User: What surface does the binder cover on this target, a mobilization protein from Lactobacillaceae?

Expert: A long helical face, where leucines, isoleucines and aromatic side chains are interspersed with polar and charged groups. The starting design, a 72-residue minibinder, lies against it mainly through its first and third helices. All structures here are computed, and each change in binding reflects how a prediction model rates the interface, not a measurement.

User: Here is the target: MNPNVKRNMVQVRLNDAEMKQFEAVKLSLSEKTNAATLRELIRLAPLTEEQSQTQVKHLLKEYDDLDAKISALMWDSSNVTKNLNEIAHAANIAKNNDPTNEDTWNWIIQQLQQAFPTIQQLNQLCNETKSYLKKGLDEIGSA

And the starting binder: MSTLEKKLEILDKYQEGTSYVEENLETESPEELIEALEEARDEIEELGDDEETERLGEFFENNLDALIRIFQ

Predicted structure:
Amino acid sequence: MNPNVKRNMVQVRLNDAEMKQFEAVKLSLSEKTNAATLRELIRLAPLTEEQSQTQVKHLLKEYDDLDAKISALMWDSSNVTKNLNEIAHAANIAKNNDPTNEDTWNWIIQQLQQAFPTIQQLNQLCNETKSYLKKGLDEIGSA
Amino acid sequence: MSTLEKKLEILDKYQEGTSYVEENLETESPEELIEALEEARDEIEELGDDEETERLGEFFENNLDALIRIFQ
Repeated sequence: MNPNVKRNMVQVRLNDAEMKQFEAVKLSLSEKTNAATLRELIRLAPLTEEQSQTQVKHLLKEYDDLDAKISALMWDSSNVTKNLNEIAHAANIAKNNDPTNEDTWNWIIQQLQQAFPTIQQLNQLCNETKSYLKKGLDEIGSA
Repeated sequence: MSTLEKKLEILDKYQEGTSYVEENLETESPEELIEALEEARDEIEELGDDEETERLGEFFENNLDALIRIFQ
């Protein structure tokens, strides 16, 4: 009999809050699947109840902080897409009025060059968010 | 790929597409600039296929669509 054969199945339904907590544990244990996460928790079961709850609470806090950072990115940069849409609208009108004119193309390039500082602002927020997320993933993986 | 890793990749793909356009705006054809933006958008669409990544993916897809429309 192969001792590594996994013959038994356990099924469970989780509400949204329970599932959110389970995902935090999965990330903390660096596991790719729900099944692997459960097996690792069983292996670690000798840990004290208090220590296990502290780790889960910390991971939920880290997960919430990372998710809040992404939401802030979208909020702080919400006007970038609006500005680009306004440029696209003006470019479409200009092209419809004079589609073959070289001056129309040069004008479109000038509008994009004026929009790039706004895109660079969004890219800076992306860099800050990526740095924060990478630190969070390293901390979760090191646990 | 974890949800957080997908979110990181979405940010990376947006920055790759927009950096290509910024660096090549005066030297590449509109068609090549559009192609780079569409590639980034398509990759982000695949990464934004989960409930947890959908909002972030949609945000950057809309941004890239606005850029694409400027060249069309």

Each mutant carries swaps in the template, meaning the best binder so far. What do Thr3Leu, Leu11Val and Ala66Ser do?

Expert: Predicted binding is greatly reduced. Binder position 3 makes no lasting contact either way. Leu11 rests on the target's Leu73, Thr129 and Lys130, while the shorter valine reaches Cys126 and Lys130. Ser66 adds a hydrogen bond to target Asn85, but lost packing, here and elsewhere, may outweigh it.

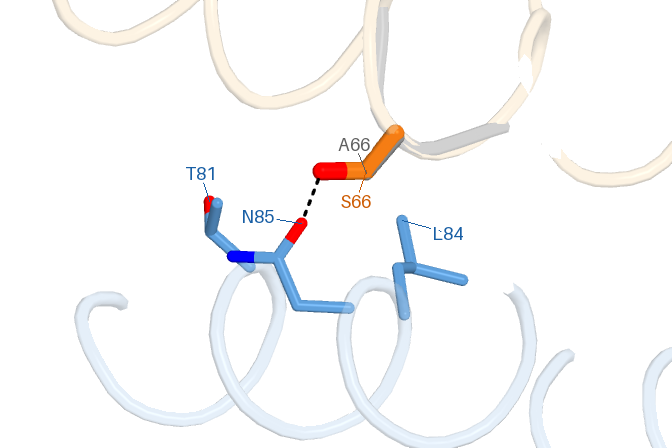
Ala66Ser beside target Thr81, Leu84 and Asn85, with the old side chain gray, the new one orange and target residues blue. Throughout, dashed lines are the polar contacts of just the one model drawn; a bond that most other predictions lack is treated as absent in the text.

User: What about Leu25His, Pro30Ile and Ile70Gln?

Expert: Predicted binding is sharply reduced, and the mutant cannot be placed reliably. In the template, loop residue Leu25 lies against target Ile109, Leu112, Gln113 and Phe116, and Pro30 against target Trp105. The binder's Ile70 meets target Ile87, Ala88 and Leu112. Polar replacements plausibly suit these oily patches poorly.

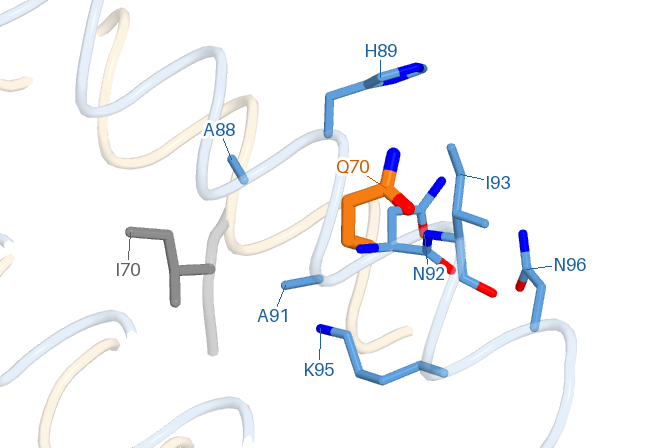
Ile70Gln, overlaid on the template's pose, near target Ala88, Ala91 and Lys95.

User: And Gln15Tyr, Ile70Gln and Gln72Asp?

Expert: This leaves predicted binding much reduced, with no trustworthy pose. The binder's Gln15 hydrogen-bonds to target Asn127, Lys130 and the backbone of Asn123, which tyrosine probably cannot reproduce. Position 70 again turns polar, while the replaced Gln72 has a backbone-mediated bond with target Lys95.

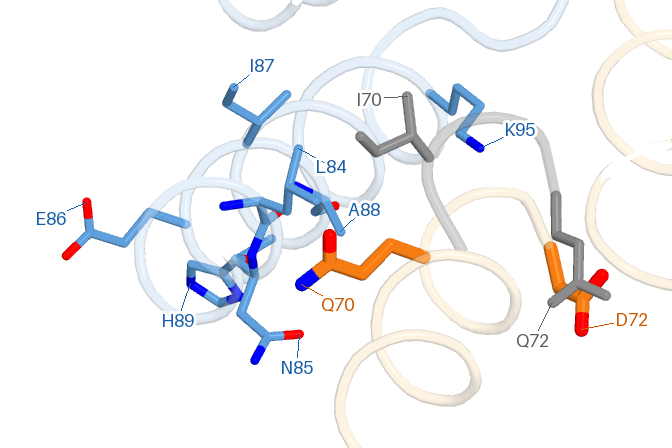
Ile70Gln and Gln72Asp, overlaid on the template's pose, near target Ile87, Ala88 and Lys95.

User: How do Gln15Met, Ala66Pro and Ile70Glu fare?

Expert: Predicted binding is heavily reduced, and the placement is uncertain. Methionine lacks the binder's Gln15 amide, proline may distort the third helix beside target Leu84 and Asn85, and glutamate brings charge to a nonpolar contact. Any of these could be responsible.

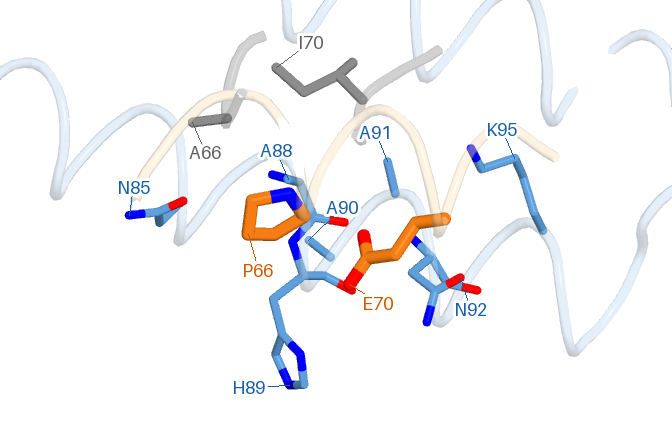
Ile70Glu and Ala66Pro, overlaid on the template's pose, near target Asn85, Ala88 and Lys95.

User: What happens with Lys7Arg, Glu22Ile and Arg69Ser?

Expert: Predicted binding is clearly improved, and this mutant becomes the template. Arg7 preserves lysine's salt bridge to target Asp67 and its contact with target Ile70. Ile22 gives up a hydrogen bond to target Gln120 but stays on Phe116, whose ring may prefer a nonpolar neighbor. Ser69 loses arginine's bond to target Asn85. Elsewhere, the binder's Gln15 and Phe59 gain packing and its Ile70 leaves target Leu112. No single swap can be credited.

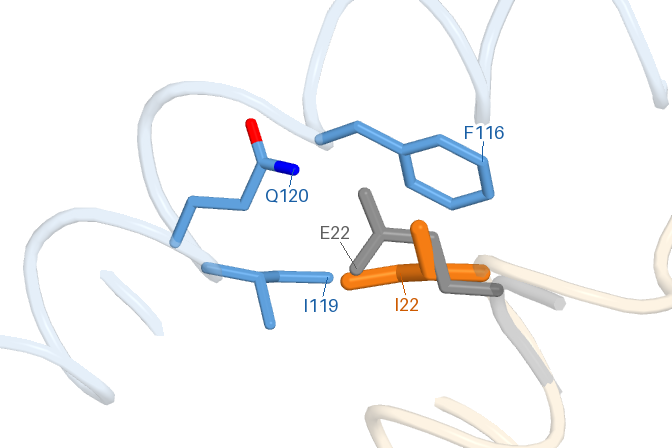
Glu22Ile beside target Phe116, Ile119 and Gln120.

User: How about Glu5Arg, Leu25Asp and Asn62Asp?

Expert: Predicted binding is strongly reduced. Binder positions 5 and 62 only graze the target, before and after. Asp25, however, loses leucine's whole patch around target Phe116, and the binder's Glu26 loses its hydrogen bond to target Gln113. A charge seems to pull this loop away.

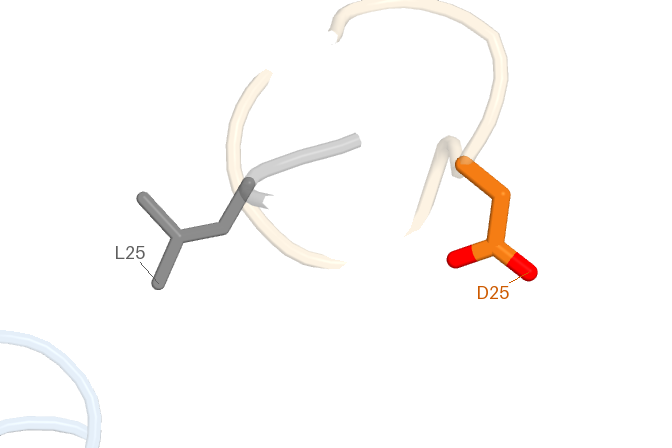
Leu25Asp, with the template overlaid on the new pose and no target residue close enough to draw.

User: What comes of Gln15Val, Ala66Lys and Gln72Trp?

Expert: Greatly reduced predicted binding, without a dependable pose. Valine cannot supply the hydrogen bonds of the binder's Gln15, and lysine may crowd the spot where alanine meets target Leu84. The binder's Gln72 only brushes the target, so tryptophan's part is unclear.

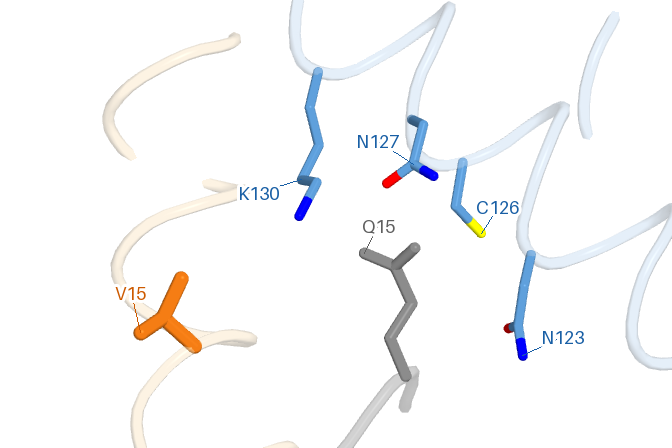
Gln15Val, overlaid on the template's pose, near target Asn123, Cys126, Asn127 and Lys130.

User: And Leu4Phe, Glu5Asp and Leu8Ala?

Expert: Predicted binding is essentially unchanged, so the template stays. Phe4 loses leucine's contacts with target Leu66 and Leu137, and Ala8 only skims target Lys130 and Leu133. Arg7 loses its salt bridge but gains target Leu133, while Asp5 settles on target Leu137. This end of the first helix appears adaptable.

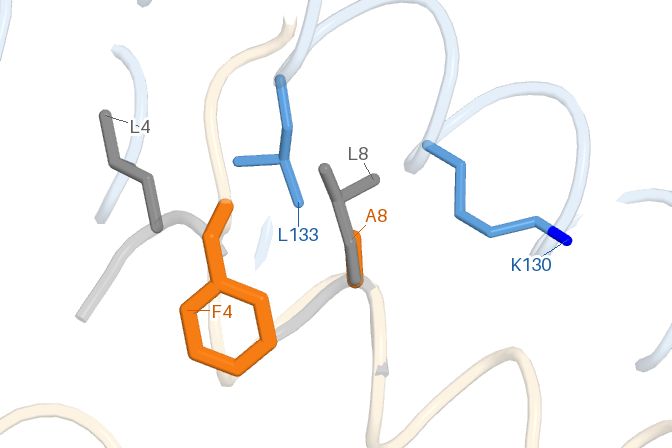
Leu4Phe and Leu8Ala near target Lys130 and Leu133, with the template overlaid on the new pose.

User: What do Gln15Met, Pro30Ala and Ala66Pro give?

Expert: Predicted binding is again far reduced, with the pose unresolved. The binder's Ile70 is intact this time, so losing the Gln15 amide, putting proline into the third helix or trimming the contact with target Trp105 seems enough, alone or together.

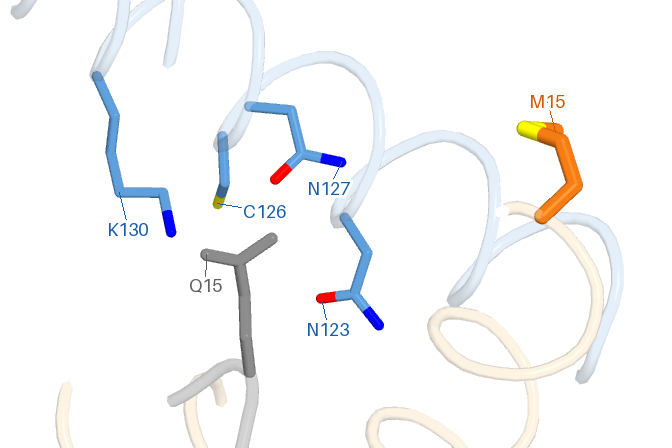
Gln15Met, overlaid on the template's pose, near target Asn123, Asn127 and Lys130.

User: What about Thr18Ser, Leu25Phe and Phe60Asp?

Expert: The mutant's predicted binding is severely reduced, and its position is doubtful. The binder's Phe60 sits against target Leu73, Leu122 and Cys126, probably a costly place for a charge. Serine removes a methyl group from Thr18, which touches target Ile119, and phenylalanine may be too bulky at position 25.

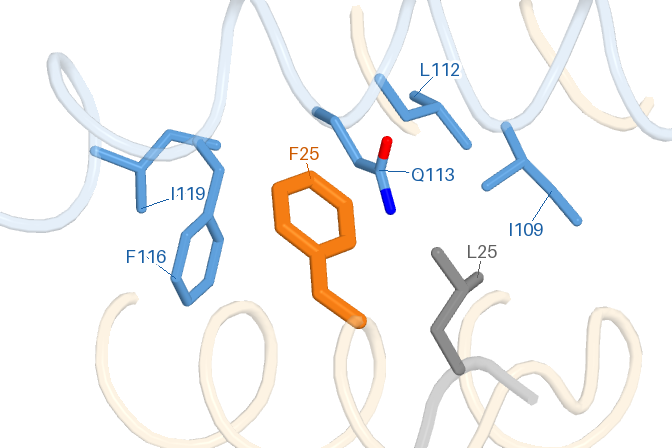
Leu25Phe among target Ile109, Leu112, Gln113 and Phe116.

User: And Leu11Met, Leu25Gln and Ile70Glu?

Expert: Predicted binding is markedly reduced, and no convincing pose emerges. Methionine stays nonpolar but changes the shape facing target Leu73. The other swaps put polar groups where the template meets target Ile109 and Ile87, which may matter more.

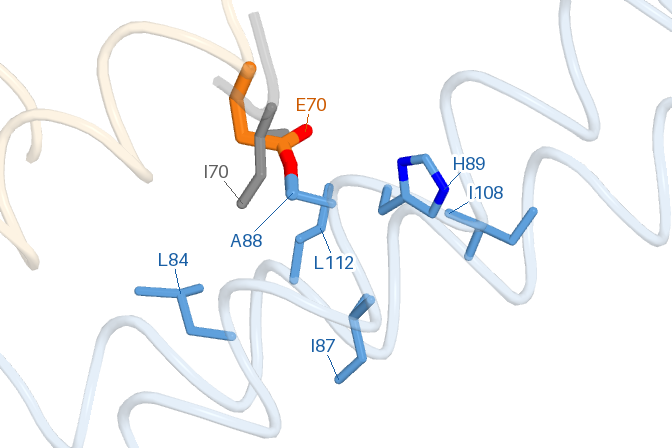
Ile70Glu near target Leu84, Ile87, Ala88 and Leu112.

User: How do Leu4Val, Leu25Ala and Phe71Leu turn out?

Expert: Predicted binding holds about steady, and the template is kept. Val4 trades target Leu66 for Leu133, Ala25 retains only target Phe116, and Leu71 keeps target Leu112 but loses Trp105. New packing by the binder's Val21 and Glu52 may compensate, although its Asp50 nears the like-charged target Asp67. Smaller nonpolar side chains seem tolerable at these sites.

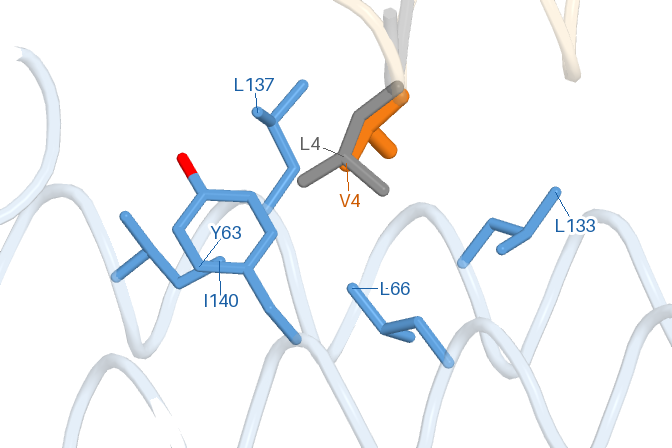
Leu4Val near target Leu66, Leu133 and Leu137.

User: What happens with Leu8Tyr, Leu25Val and Phe59Trp?

Expert: Here predicted binding is plainly improved, making this the new template. Tyr8 stays on target Lys130 and Leu133 but leaves Lys134. Val25 retains leucine's partners except target Leu112. Trp59 keeps target Met74 and Ser78 and exchanges Ser77 for Trp75. The binder's Leu4 and Arg7 also gain target Leu133. Broader rings may cover this surface better, though the swaps' separate effects are unknown.

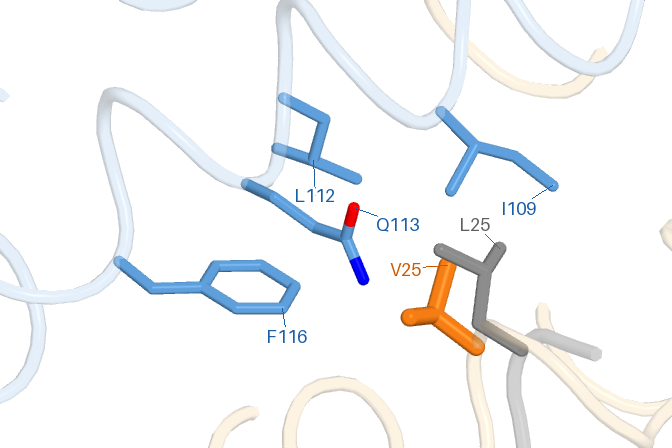
Leu25Val among target Ile109, Leu112, Gln113 and Phe116.

User: And Gln15Phe, Glu26Ile and Phe60Tyr?

Expert: Predicted binding is drastically reduced, with no reliable placement. The binder loses the side chains that hydrogen-bond to target Asn127, Lys130 and Gln113. Tyr60 also adds a hydroxyl where phenylalanine meets target Leu73 and Leu122, perhaps without a polar partner.

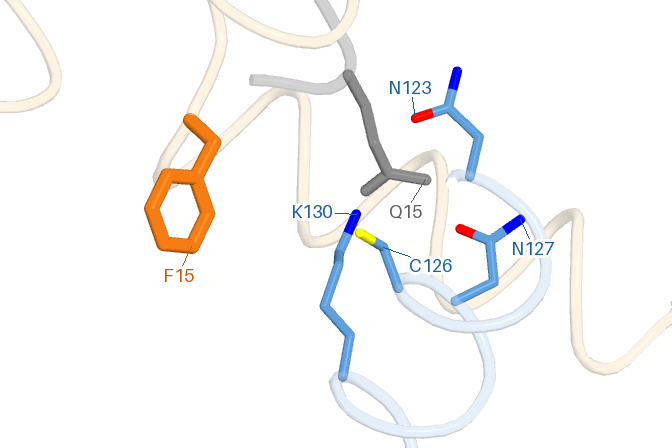
Gln15Phe, overlaid on the template's pose, near target Asn123, Asn127 and Lys130.

User: What about Arg7Tyr, Val25Ile and Asn63Asp?

Expert: Predicted binding is reduced by a wide margin, and the pose is unsettled. Tyrosine cannot form the binder's salt bridge to target Asp67, though an earlier mutant loses that bridge at little predicted cost. Isoleucine is a mild change. Asp63 puts a charge where asparagine hydrogen-bonds to target Thr81, which makes it a suspect, but the cause remains open.

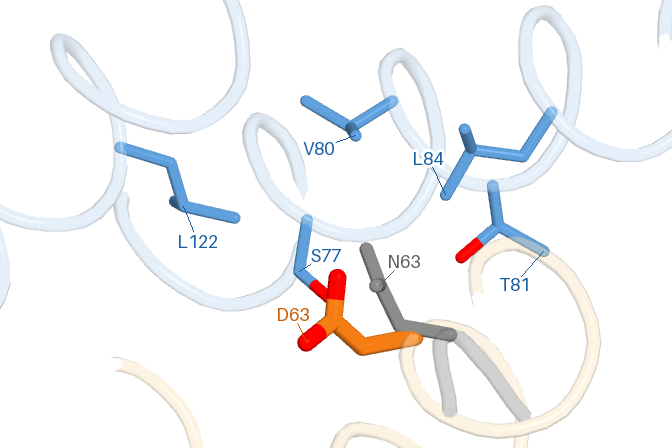
Asn63Asp, overlaid on the template's pose, near target Val80, Thr81 and Leu84.

User: How do Tyr8Glu, Leu11Ile and Trp59Phe fare?

Expert: Predicted binding is reduced, distinctly though not drastically. Glu8 keeps target Lys130 but loses Leu133, Ile11 no longer reaches target Leu73, and Phe59 gives up target Trp75 and Ser78 for Ser77. The binder's Arg7, Asp12 and Gln15 also shed packing, suggesting a generally looser fit.

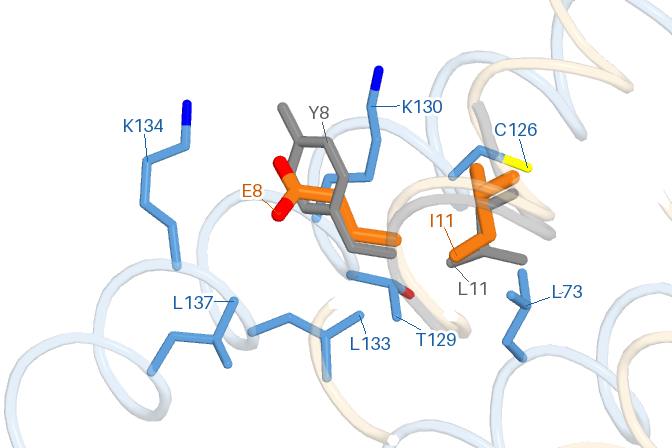
Leu11Ile and Tyr8Glu near target Leu73, Lys130 and Leu133.

User: Which design is best overall?

Expert: The template carrying Lys7Arg, Leu8Tyr, Glu22Ile, Leu25Val, Phe59Trp and Arg69Ser. Its modelled interface is confident, and its predicted binding is greatly improved over the start.

Its sequence is: MSTLEKRYEILDKYQEGTSYVIENVETESPEELIEALEEARDEIEELGDDEETERLGEWFENNLDALISIFQ

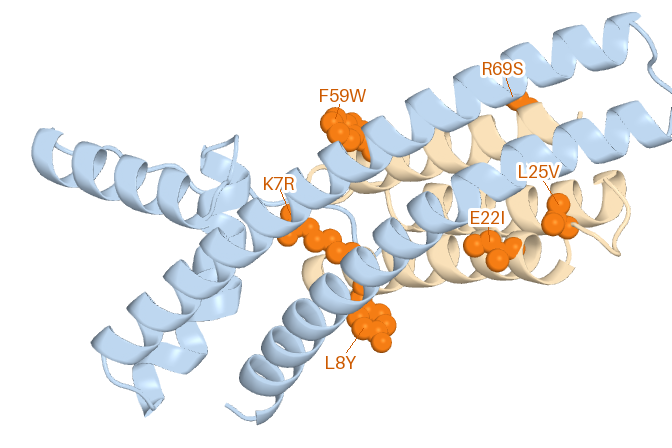
The final complex, with the target pale blue, the binder pale orange and side chains that differ from the start as orange spheres.

User: So what does this target want from a binder?

Expert: The predictions favor a long nonpolar contact with well-placed polar partners, although grouped swaps make each position's role an inference. On the binder's first helix, they favor leucine at 11, reaching target Leu73, and glutamine at 15, bonding to target Asn123, Asn127 and Lys130. Arg7 and Asp12 pair with target Asp67 and Lys130. Isoleucine at 22 and a modest nonpolar residue such as valine at 25 suit the patch around target Phe116.

On the third helix, they favor phenylalanine at 60, asparagine at 63, alanine at 66 and isoleucine at 70, along the target's Leu73, Thr81, Leu84 and Ile87. Large aromatics at binder positions 8 and 59 accompany improved predicted binding, while position 4 looks forgiving. The predictions argue against replacing the binder's Gln15, putting proline into its third helix, or placing polar or charged side chains at its positions 25, 60 and 70.